# Reading an Antibody Interface on a Rho-Binding Antiterminator

## The starting design and how it sat

The target was the Rho-binding antiterminator from Christiangramia, possibly a single domain of the full protein. The binder was an antibody Fv, a heavy and a light variable domain. All structures and binding effects described here were computed from models, and none has been tested at the bench.

Target sequence: MNVQQLFDTLFSLFRNGKKIHIFYVEKRLRFGKYHVLHLDDCELLPDESGRVEIGRGNDVDTILTQANQEYENVKLCQECCESDKPKLKA

Starting design: VH: DVQLVESGGGLVQPGGSRKLSCAASGFTSSRGSSHWVRQAPEMGLEWVAYITLRQGKIYYGDTVKGRFTISRDNPKNTLFLQMTSLRSEDTAMYYCARTEYPEDDPDILRDYWGQGTSVTVSS VL: NIMLTQSPSSLAVSAGERVTMSCKSTQSLSSPYFPNIKLAWYQQKPGQSPKLLIYWVSNRASGVPDRFTGSGSGTDFTLTINSVQPEDLAVYYCHQSNYGHTFGGGTKLEIK

The predicted pose of the binder on its target:
Amino acid sequence: MNVQQLFDTLFSLFRNGKKIHIFYVEKRLRFGKYHVLHLDDCELLPDESGRVEIGRGNDVDTILTQANQEYENVKLCQECCESDKPKLKA
Amino acid sequence: DVQLVESGGGLVQPGGSRKLSCAASGFTSSRGSSHWVRQAPEMGLEWVAYITLRQGKIYYGDTVKGRFTISRDNPKNTLFLQMTSLRSEDTAMYYCARTEYPEDDPDILRDYWGQGTSVTVSS
Amino acid sequence: NIMLTQSPSSLAVSAGERVTMSCKSTQSLSSPYFPNIKLAWYQQKPGQSPKLLIYWVSNRASGVPDRFTGSGSGTDFTLTINSVQPEDLAVYYCHQSNYGHTFGGGTKLEIK
Repeated sequence: MNVQQLFDTLFSLFRNGKKIHIFYVEKRLRFGKYHVLHLDDCELLPDESGRVEIGRGNDVDTILTQANQEYENVKLCQECCESDKPKLKA
Repeated sequence: DVQLVESGGGLVQPGGSRKLSCAASGFTSSRGSSHWVRQAPEMGLEWVAYITLRQGKIYYGDTVKGRFTISRDNPKNTLFLQMTSLRSEDTAMYYCARTEYPEDDPDILRDYWGQGTSVTVSS
Repeated sequence: NIMLTQSPSSLAVSAGERVTMSCKSTQSLSSPYFPNIKLAWYQQKPGQSPKLLIYWVSNRASGVPDRFTGSGSGTDFTLTINSVQPEDLAVYYCHQSNYGHTFGGGTKLEIK
């Protein structure tokens, strides 16, 4: 583990009491309609060539807003992002 | 070509333990999850647990949390369910299931089920 | 916790008839953040394992005949069989995985 890797790990553990995630946007357009935003530990995360890092943080809404500034229509991945959102009610 | 085969069921006393196995073969995707789903006699389906294929994240249903443990042996391509503190309510057919997303089209979902193995908890 | 209520609990129809069955959730499965409602339909024939018919409300699984269609949004979902065949004798379950994992109680379809 190099010094930068150690530093990044320590920052992710202690920042704001919440874990910091790296967020990626899928380059491909699903169903011709939207791009998908993933966390760095997502089961469905595309290979490096199929994704773009869009930001780092602990606030999915802020990152989603940033992603929608760069891409026309971005949705959250249901496999990895469900736990980072408030429970929705009808 | 693809196959899931459960084993390890049988009769067990209340409070006992049992370990179920699910042998998988013929699968090529690394994205998705493996599941245990059960069905009590003349009842509906109940989701028990799953583990994600690539990341290995584990989730349990509320009725089994703390008593059941899902695990796997990747070299042997085998999924396990270790059951402890068994109750009469755990009597069911236990199915192994696998959900996959093809590498070339993540909008397609493929779902596979084994034949099930029966567990009876009775004194 | 989310519950799924299926109706009717059973029905009997003649071959060739159109069948509609309902699945209702206690909370909306729709979200402005997620692209798909993870609502599925499974078929379980007597003595067999469940088989996926429909995923994400309306997508037919591979090899599923065109007579099976799914629809719905929010809390109300429907499985339709446009022209029932004798081999469609089964129990049909809905399942959601938007918030945990929940199966409905099932709808038993019999052919007269």

Residues are numbered sequentially along each chain, not by an antibody scheme.

In the starting model, the heavy chain gripped the target's acidic loop around E43. Heavy G32, L53, R54 and Q55 all reached E43 through their backbones, heavy R31 formed a salt bridge with target D47, and heavy K57 formed one with D41. Further along, heavy D107 paired with target R30 and lay against F31.

The light chain covered a different surface. Its first loop ran beside the target strand holding K75 and L76, where light Y33 made a backbone-to-backbone hydrogen bond with L76. Light F34 spread over L76, C77, Q78 and nearby residues, while light K38 formed a salt bridge with target E79.

## Round 1: heavy Q55→N / light Y33→R

Heavy Q55 lay against target D41 and E43 and bonded to E43 through its backbone. Light Y33 packed on L64, L76 and L88 besides pairing with the L76 backbone.

With both mutations on this binder, the target was predicted to be held just as tightly as by the template, which stayed unchanged. Light R33 kept the backbone pairing and gained a salt bridge with target D61, while heavy N55 bonded to the backbone of D41 and C42. The new charge pairing may simply have offset the lost tyrosine packing.

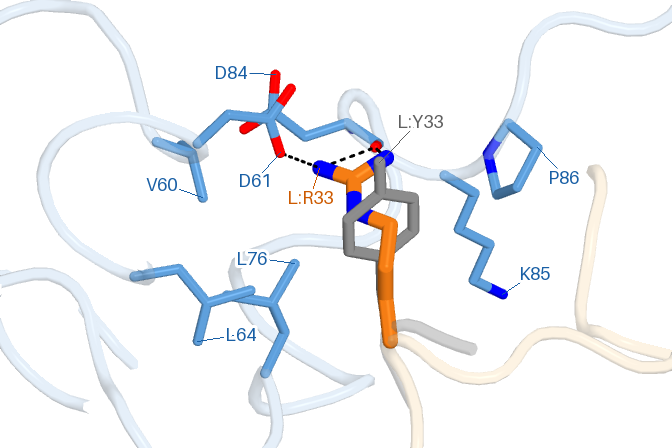
Light Y33→R, with the old side chain in gray, the new one in orange and target residues including D61, L64 and L76 in blue. These views use one predicted model apiece and draw its polar contacts as dashes; the text counts only contacts that most of the models share.

## Round 2: heavy G32→P / heavy D107→G

Heavy G32 bonded to target E43 through its backbone, and heavy D107 carried the salt bridge with R30 and the contact with F31.

In the presence of these mutations, binding to the target appeared diminished in the models, so the template was kept. The altered interface could not be placed with confidence, so no new contacts can be read. Glycine has no side chain to replace the aspartate's charge beside R30, a likely cost, though the proline may have contributed as well.

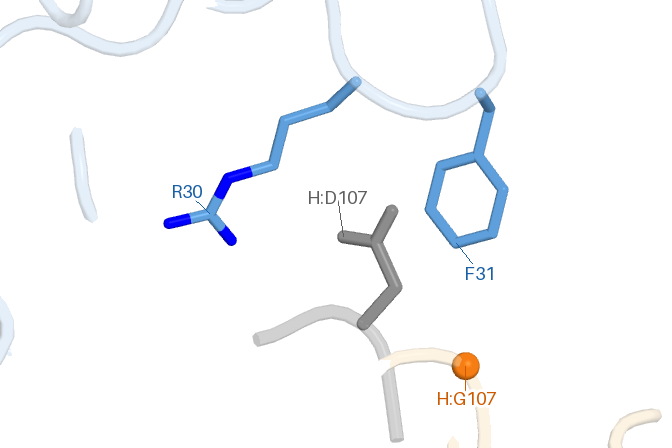
Heavy D107→G laid onto the earlier design's pose, beside target R30 and F31.

## Round 3: heavy Q55→N / light Y33→R / light K38→E

The first two mutations returned, replacing the heavy Q55 contacts with D41 and E43 and the light Y33 packing. They were joined by a charge reversal at light K38, which had packed on target Q78 and paired with E79.

This triple variant was predicted to bind more strongly, and it became the new template. Light R33 again paired with D61, and heavy N55 bonded to E43 and the D41 backbone. Light E38 made no steady contact, yet the pose shifted, bringing heavy E103 to the backbone of D47. Since the first two mutations had looked neutral without it, K38→E seems to have made the difference, but the contacts do not show how.

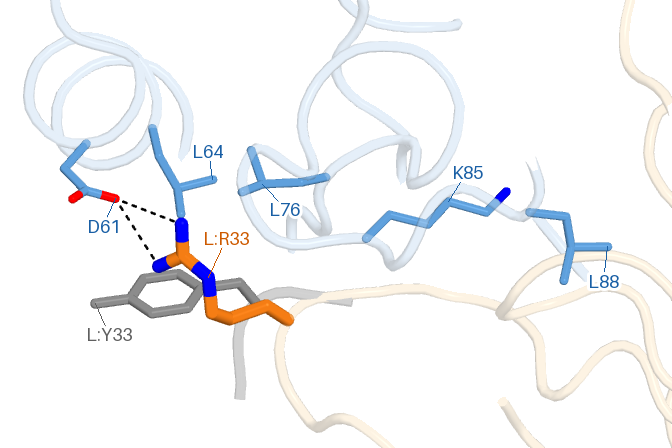
Light Y33→R in the triple variant, near target D61, L64, L76, K85 and L88.

## Round 4: heavy K57→R / light F34→Y / light Y99→N

In this template heavy K57 only grazed target E43. Light F34 covered L76, C77, Q78 and E82, and light Y99 lay against K85.

With these mutations on the binder, the target was predicted to be held more loosely, and the template stood. Heavy R57 did gain a salt bridge with D41, and light Y34 covered the same residues as the phenylalanine. However, heavy N55 lost its side-chain bond to E43, and light N99 moved to P86. Asparagine offers less surface than tyrosine, which may have hurt, but the three changes cannot be separated.

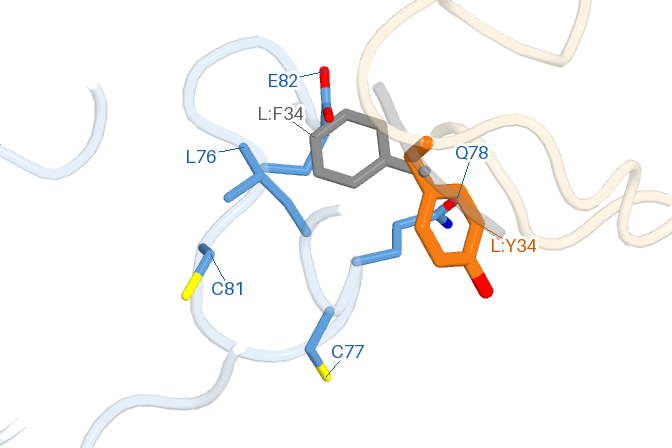
Light F34→Y over target L76, C77, Q78, C81 and E82.

## Round 5: heavy D107→Y / light R33→V / light N98→H

Heavy D107 packed on target R30 and F31 and bonded to the F31 backbone. Light R33 held D61 and L76, and light N98 bonded to Q78.

In the presence of these mutations, binding appeared diminished by the model's estimate, and the template was retained. Heavy Y107 still packed on R30 and F31 but lost the bond to the F31 backbone. Light V33 kept its pairing with L76, while light H98 turned to E82. Valine is uncharged and could not replace the salt bridge with D61, one plausible reason for the loss.

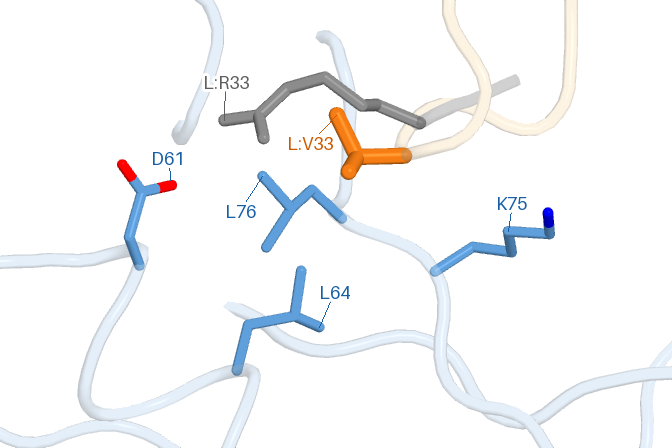
Light R33→V, with target D61, L64, K75 and L76.

## Round 6: heavy N55→R / light R33→P / light F34→E

Heavy N55 touched D41 and E43, light R33 joined D61 and L76, and light F34 covered the patch from L76 to E82.

The variant was predicted to bind far less strongly, so the template stayed. The model gave no trustworthy placement for the new residues. Glutamate would put a negative charge where an aromatic ring had sat close to target E82, a likely penalty, but any of the three changes could have done the damage.

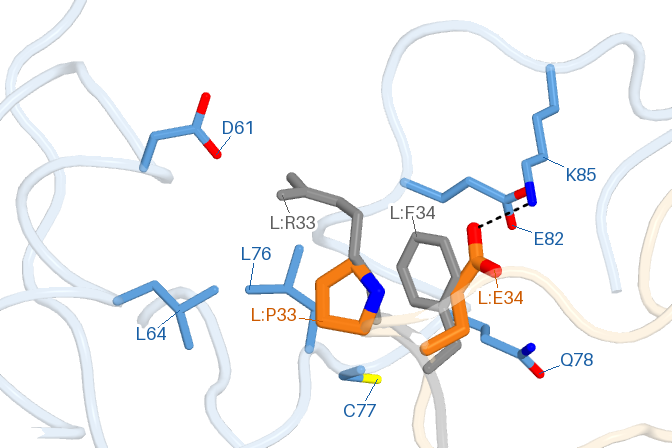
Light R33→P / F34→E, with target residues including D61, L76, Q78 and E82.

## Round 7: heavy E103→D / light R33→Y / light F34→Y

Heavy E103 bonded to the backbone of D47, although its charge also sat near that residue's like charge. Light R33 and F34 held their usual places on D61, L76 and the neighboring patch.

With this trio on the binder, the target was predicted to be held more loosely, and the template did not change. Heavy D103 lost steady contact. Light Y33 packed on L64, L76 and K85 but could not pair with D61, and light Y34 gained a bond to the C81 backbone. Losing the arginine's charge is the simplest candidate cause.

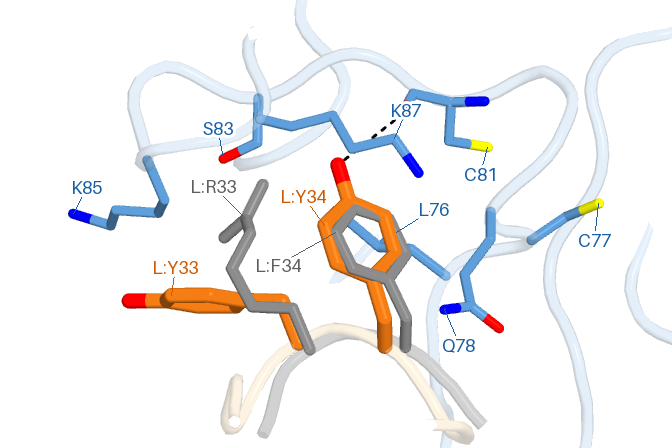
Light R33→Y / F34→Y, with target residues including L76, Q78, C81 and K87.

## Round 8: heavy L53→F / light N59→Q

Heavy L53 barely met target E43 in this template, and light N59 rested on F31.

In the presence of these mutations, binding appeared unaffected in the models, and the template was left as it was. Heavy F53 bonded to E43 through its backbone, and light Q59 still rested on F31. Both sites seemed tolerant, perhaps because neither side chain carried much of the interface.

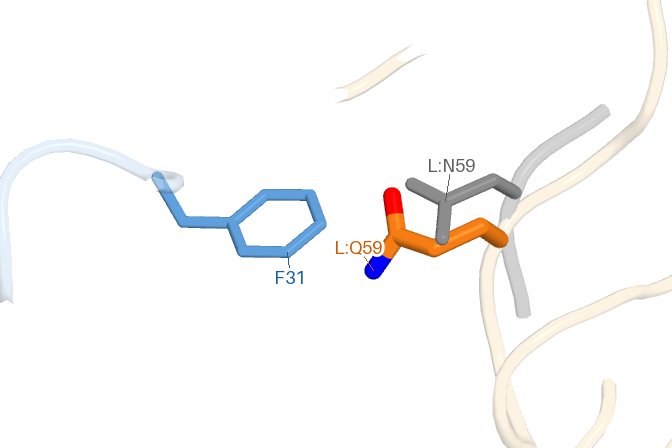
Light N59→Q beside target F31.

## Round 9: heavy K57→R / heavy D107→N / light R33→Y

Heavy K57 was still a marginal contact with E43. Heavy D107 touched R30 and F31, and light R33 paired with D61.

The variant was predicted to bind less strongly, so the template remained. Heavy R57 again found D41, and light Y33 packed on L64, L76 and L88, but heavy N107 kept only its contact with F31. Neutral asparagine gives up the negative charge beside R30, which may explain part of the loss.

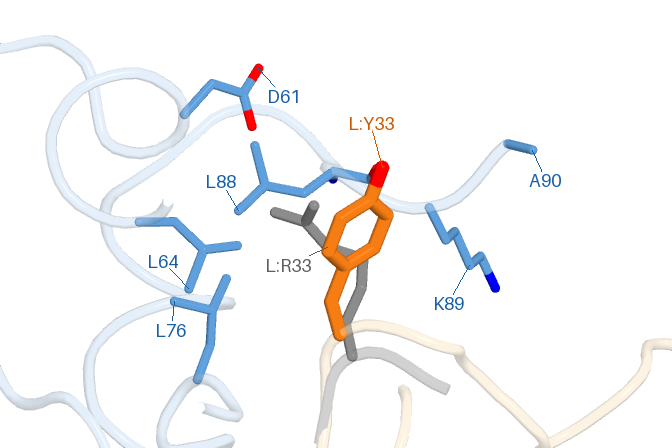
Light R33→Y, with target residues including D61, L64, L76 and L88.

## Round 10: light R33→Y / light F34→Y / light H101→P

Light R33 and F34 made their familiar contacts with D61, L76 and the surrounding patch, while light H101 only skimmed target L88.

With all three mutations on this binder, the target was predicted to be held far more loosely, and the template stood. No reliable contacts emerged. The same two tyrosines had accompanied a milder loss in round 7, so the rigid proline is a suspect, though not a proven one.

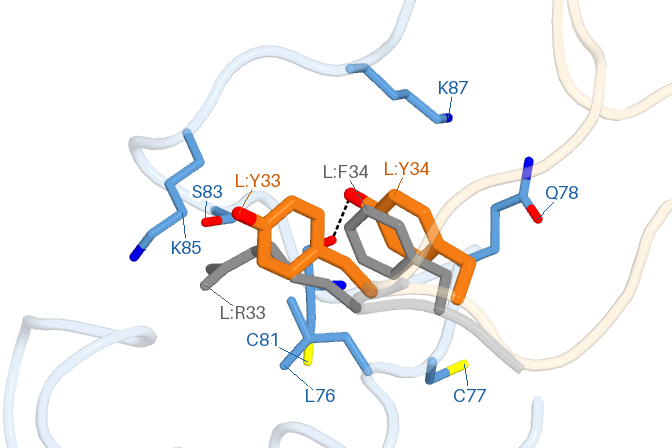
Light R33→Y / F34→Y, with target residues including L76, C77, Q78 and K85.

## Round 11: heavy K57→R / light P32→N / light F34→S

Heavy K57 remained peripheral. Light P32 bonded to target K75 through its backbone, and light F34 covered L76, C77, Q78 and E82.

In the presence of these mutations, computed binding appeared diminished, leaving the template in place. Heavy R57 now sat near the like charge of K87, light N32 lost its steady contact, and light S34 reached only Q78. Serine is probably too small to cover what the phenylalanine had covered.

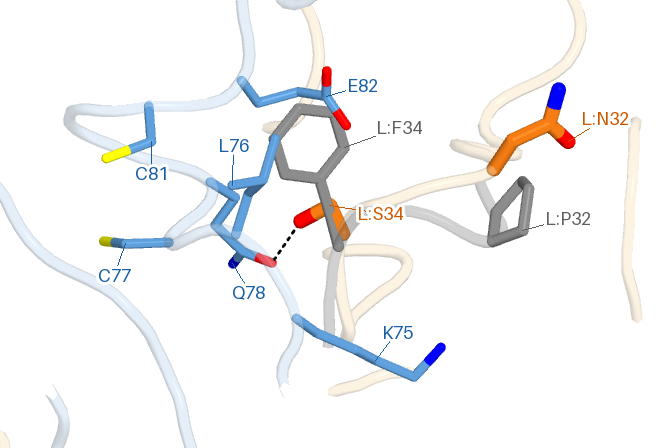
Light P32→N / F34→S, with target residues including K75, L76, Q78 and E82.

## Round 12: heavy T52→R / heavy N55→T / light R33→Y

Heavy T52 and N55 both bonded to E43, with N55 also reaching the D41 backbone. Light R33 paired with D61.

The variant was predicted to bind less strongly, and the template was kept. Heavy R52 gained a salt bridge with E79, and heavy T55 stayed on E43 but lost D41. Light Y33 kept L76 without the charge pairing to D61. That loss may have outweighed the new salt bridge, although the mutations were not tested apart.

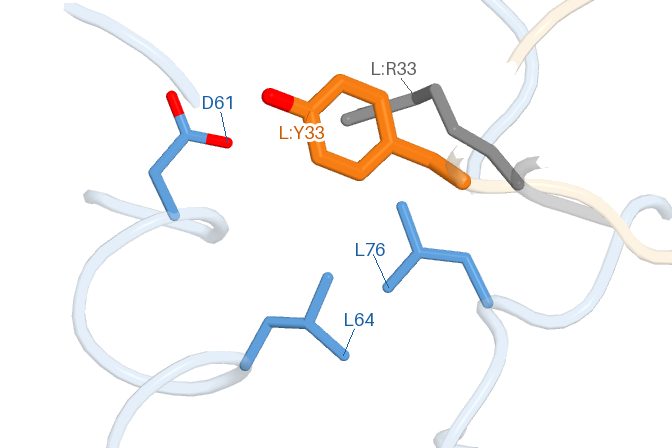
Light R33→Y, near target D61, L64 and L76.

## Round 13: light P35→V / light N36→V

Light P35 packed on target Y34, V36 and K75 and bonded to Y34 through its backbone. Light N36 made only glancing contact with the target.

With the two valines on this binder, the target was predicted to be held more tightly, and the pair entered the template. Light V35 reached R30 and F31 as well and paired backbone to backbone with L76, while light V36 settled on F31 and Q78. Nonpolar valine probably suits the surface beside F31 better than asparagine did, but the round does not divide the credit.

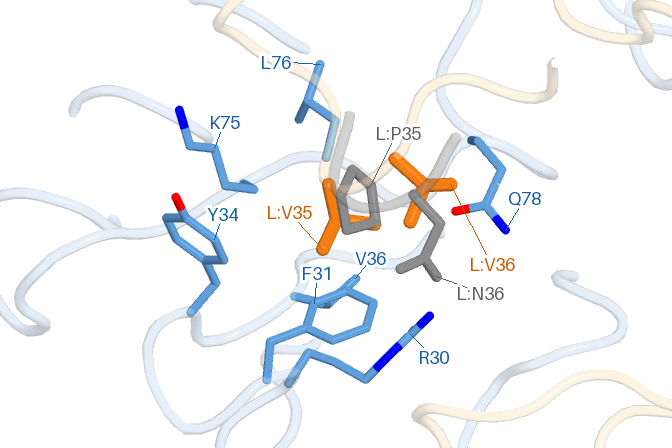
Light P35→V / N36→V, with target residues including F31, Y34, K75 and Q78.

## Round 14: light V35→P / light E38→F

Light V35 lay across R30, F31, Y34, V36 and K75 and paired with L76. Light E38 now packed on Q78 and formed a salt bridge with K85, despite the like charge of nearby E79.

In the presence of these mutations, binding appeared greatly diminished in the models, so the template held. Light P35 kept only Y34 and K75, and light F38 kept only Q78. Phenylalanine cannot replace the glutamate's charge pairing with K85, a likely part of the loss.

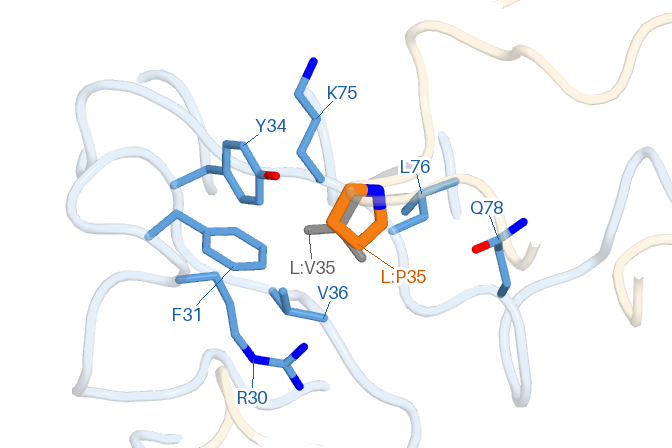
Light V35→P, with target residues including R30, F31, Y34 and L76.

## Round 15: heavy T52→D / light P32→F

Heavy T52 bonded to and packed on E43, and light P32 held K75 through its backbone.

The variant was predicted to bind far less strongly, and the template was unchanged. The new residues could not be placed with confidence. Aspartate would bring a negative charge up to the negative E43, so repulsion is a reasonable suspicion, with the bulky phenylalanine a second possible cause.

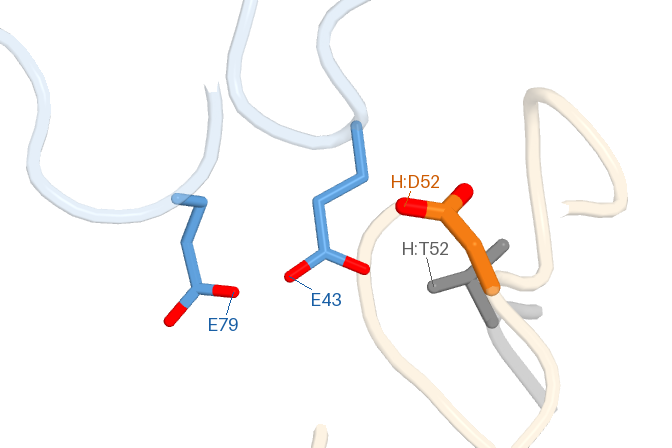
Heavy T52→D, facing target E43 and E79.

## Round 16: heavy S30→R / light V35→H

Heavy S30 only brushed E43, while light V35 held its broad contact and its pairing with L76.

With these mutations on the binder, the target was predicted to be held more loosely, and the template stayed. Heavy R30 gained nothing noticeable. Light H35 kept the L76 pairing but lost R30 and F31, and light V36 also left F31. Histidine is more polar than valine, which may suit this surface poorly.

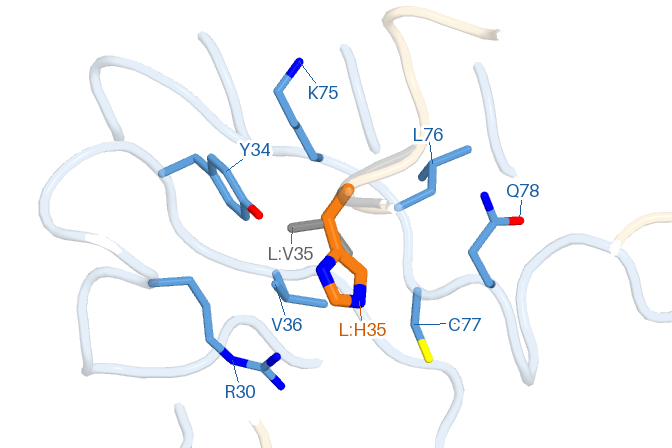
Light V35→H, with target residues including R30, Y34, K75 and L76.

## Round 17: heavy L53→Y / heavy E103→D / light V35→P

Heavy L53 bonded to E43 through its backbone, heavy E103 did the same to R28, and light V35 spanned R30 to K75.

In the presence of these mutations, binding appeared enhanced in the models, and the trio joined the template. Heavy Y53 kept the backbone bond, heavy D103 lost its contact, and light P35 returned to Y34 and K75. Elsewhere, heavy D105 formed a salt bridge with R28, and heavy K57 reached the E79 backbone. The contacts do not show which mutation mattered.

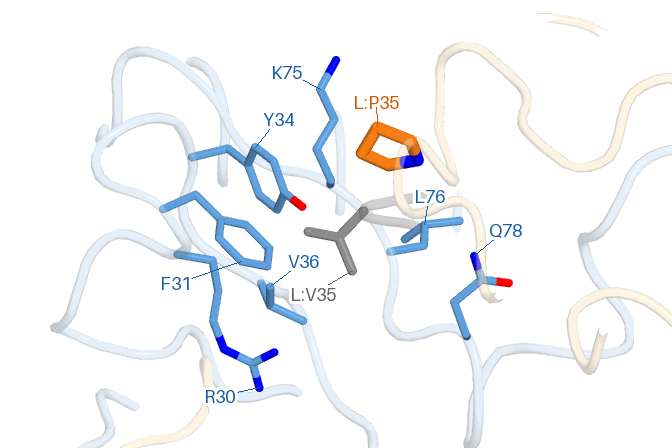
Light V35→P, with target residues including R30, F31, Y34 and K75.

## Round 18: heavy G32→P / heavy Y50→F / light N98→Q

Heavy G32 bonded to E43 through its backbone, heavy Y50 only grazed E79, and light N98 bonded to Q78 and K85.

The variant was predicted to bind far less strongly, so the template was kept. Light Q98 preserved both bonds, but heavy P32 lost E43 and heavy F50 lost its slight contact. Proline's rigid backbone may not fit where glycine met the acidic loop.

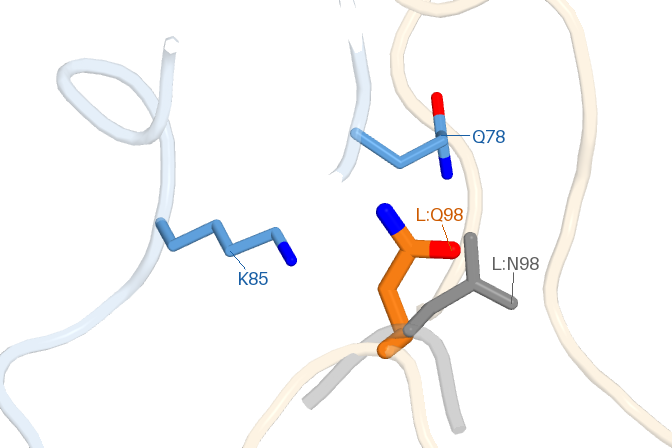
Light N98→Q, with target Q78 and K85.

## The final design

The best design was the template set in round 17. Relative to the start, it carried heavy L53→Y / Q55→N / E103→D and light Y33→R / N36→V / K38→E, and its predicted binding was far stronger.

Final design: VH: DVQLVESGGGLVQPGGSRKLSCAASGFTSSRGSSHWVRQAPEMGLEWVAYITYRNGKIYYGDTVKGRFTISRDNPKNTLFLQMTSLRSEDTAMYYCARTEYPDDDPDILRDYWGQGTSVTVSS VL: NIMLTQSPSSLAVSAGERVTMSCKSTQSLSSPRFPVIELAWYQQKPGQSPKLLIYWVSNRASGVPDRFTGSGSGTDFTLTINSVQPEDLAVYYCHQSNYGHTFGGGTKLEIK

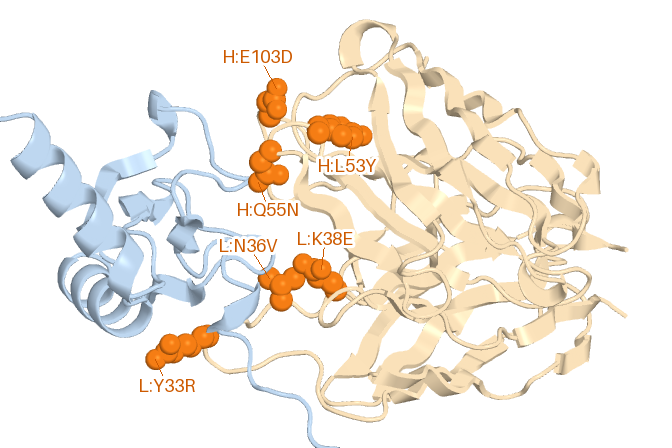
The whole final complex, with the target in pale blue, the binder in pale orange and the side chains that differ from the start as orange spheres.

## What this target wants from a binder

The predictions favor a heavy chain that wraps the acidic loop around E43. Position 32 favors glycine, since both rounds with proline there lost ground. Position 52 favors the small, neutral threonine: arginine came with a loss and aspartate with a larger one. Asparagine at 55 served the best designs, while arginine and threonine there appeared only in weaker ones, as predicted. Position 53 tolerated phenylalanine and accepted tyrosine. At 107, aspartate beside target R30 and F31 is favored over glycine, tyrosine or asparagine.

On the light chain, arginine at 33 can pair with target D61 while its backbone holds L76. Every later replacement of it accompanied a predicted loss, yet exchanging the original tyrosine for it looked neutral at first, so its advantage is conditional. Position 34 favors phenylalanine, a broad nonpolar cover for L76, C77 and Q78; tyrosine, serine and glutamate all came with losses. Position 35 accepted proline or valine but not, it seems, histidine, and valine at 36 was retained in the best design. Glutamate at 38 has the clearest support, though its benefit is only partly explained by contacts.

The predictions advise against adding negative charge next to E43, placing proline at heavy 32, or trimming the light chain's aromatic cover. They also caution against chasing single salt bridges: arginine at heavy 57 twice reached D41, and both designs still looked weaker in the models. Because most mutations were tried in company, these are preferences to test, not rules.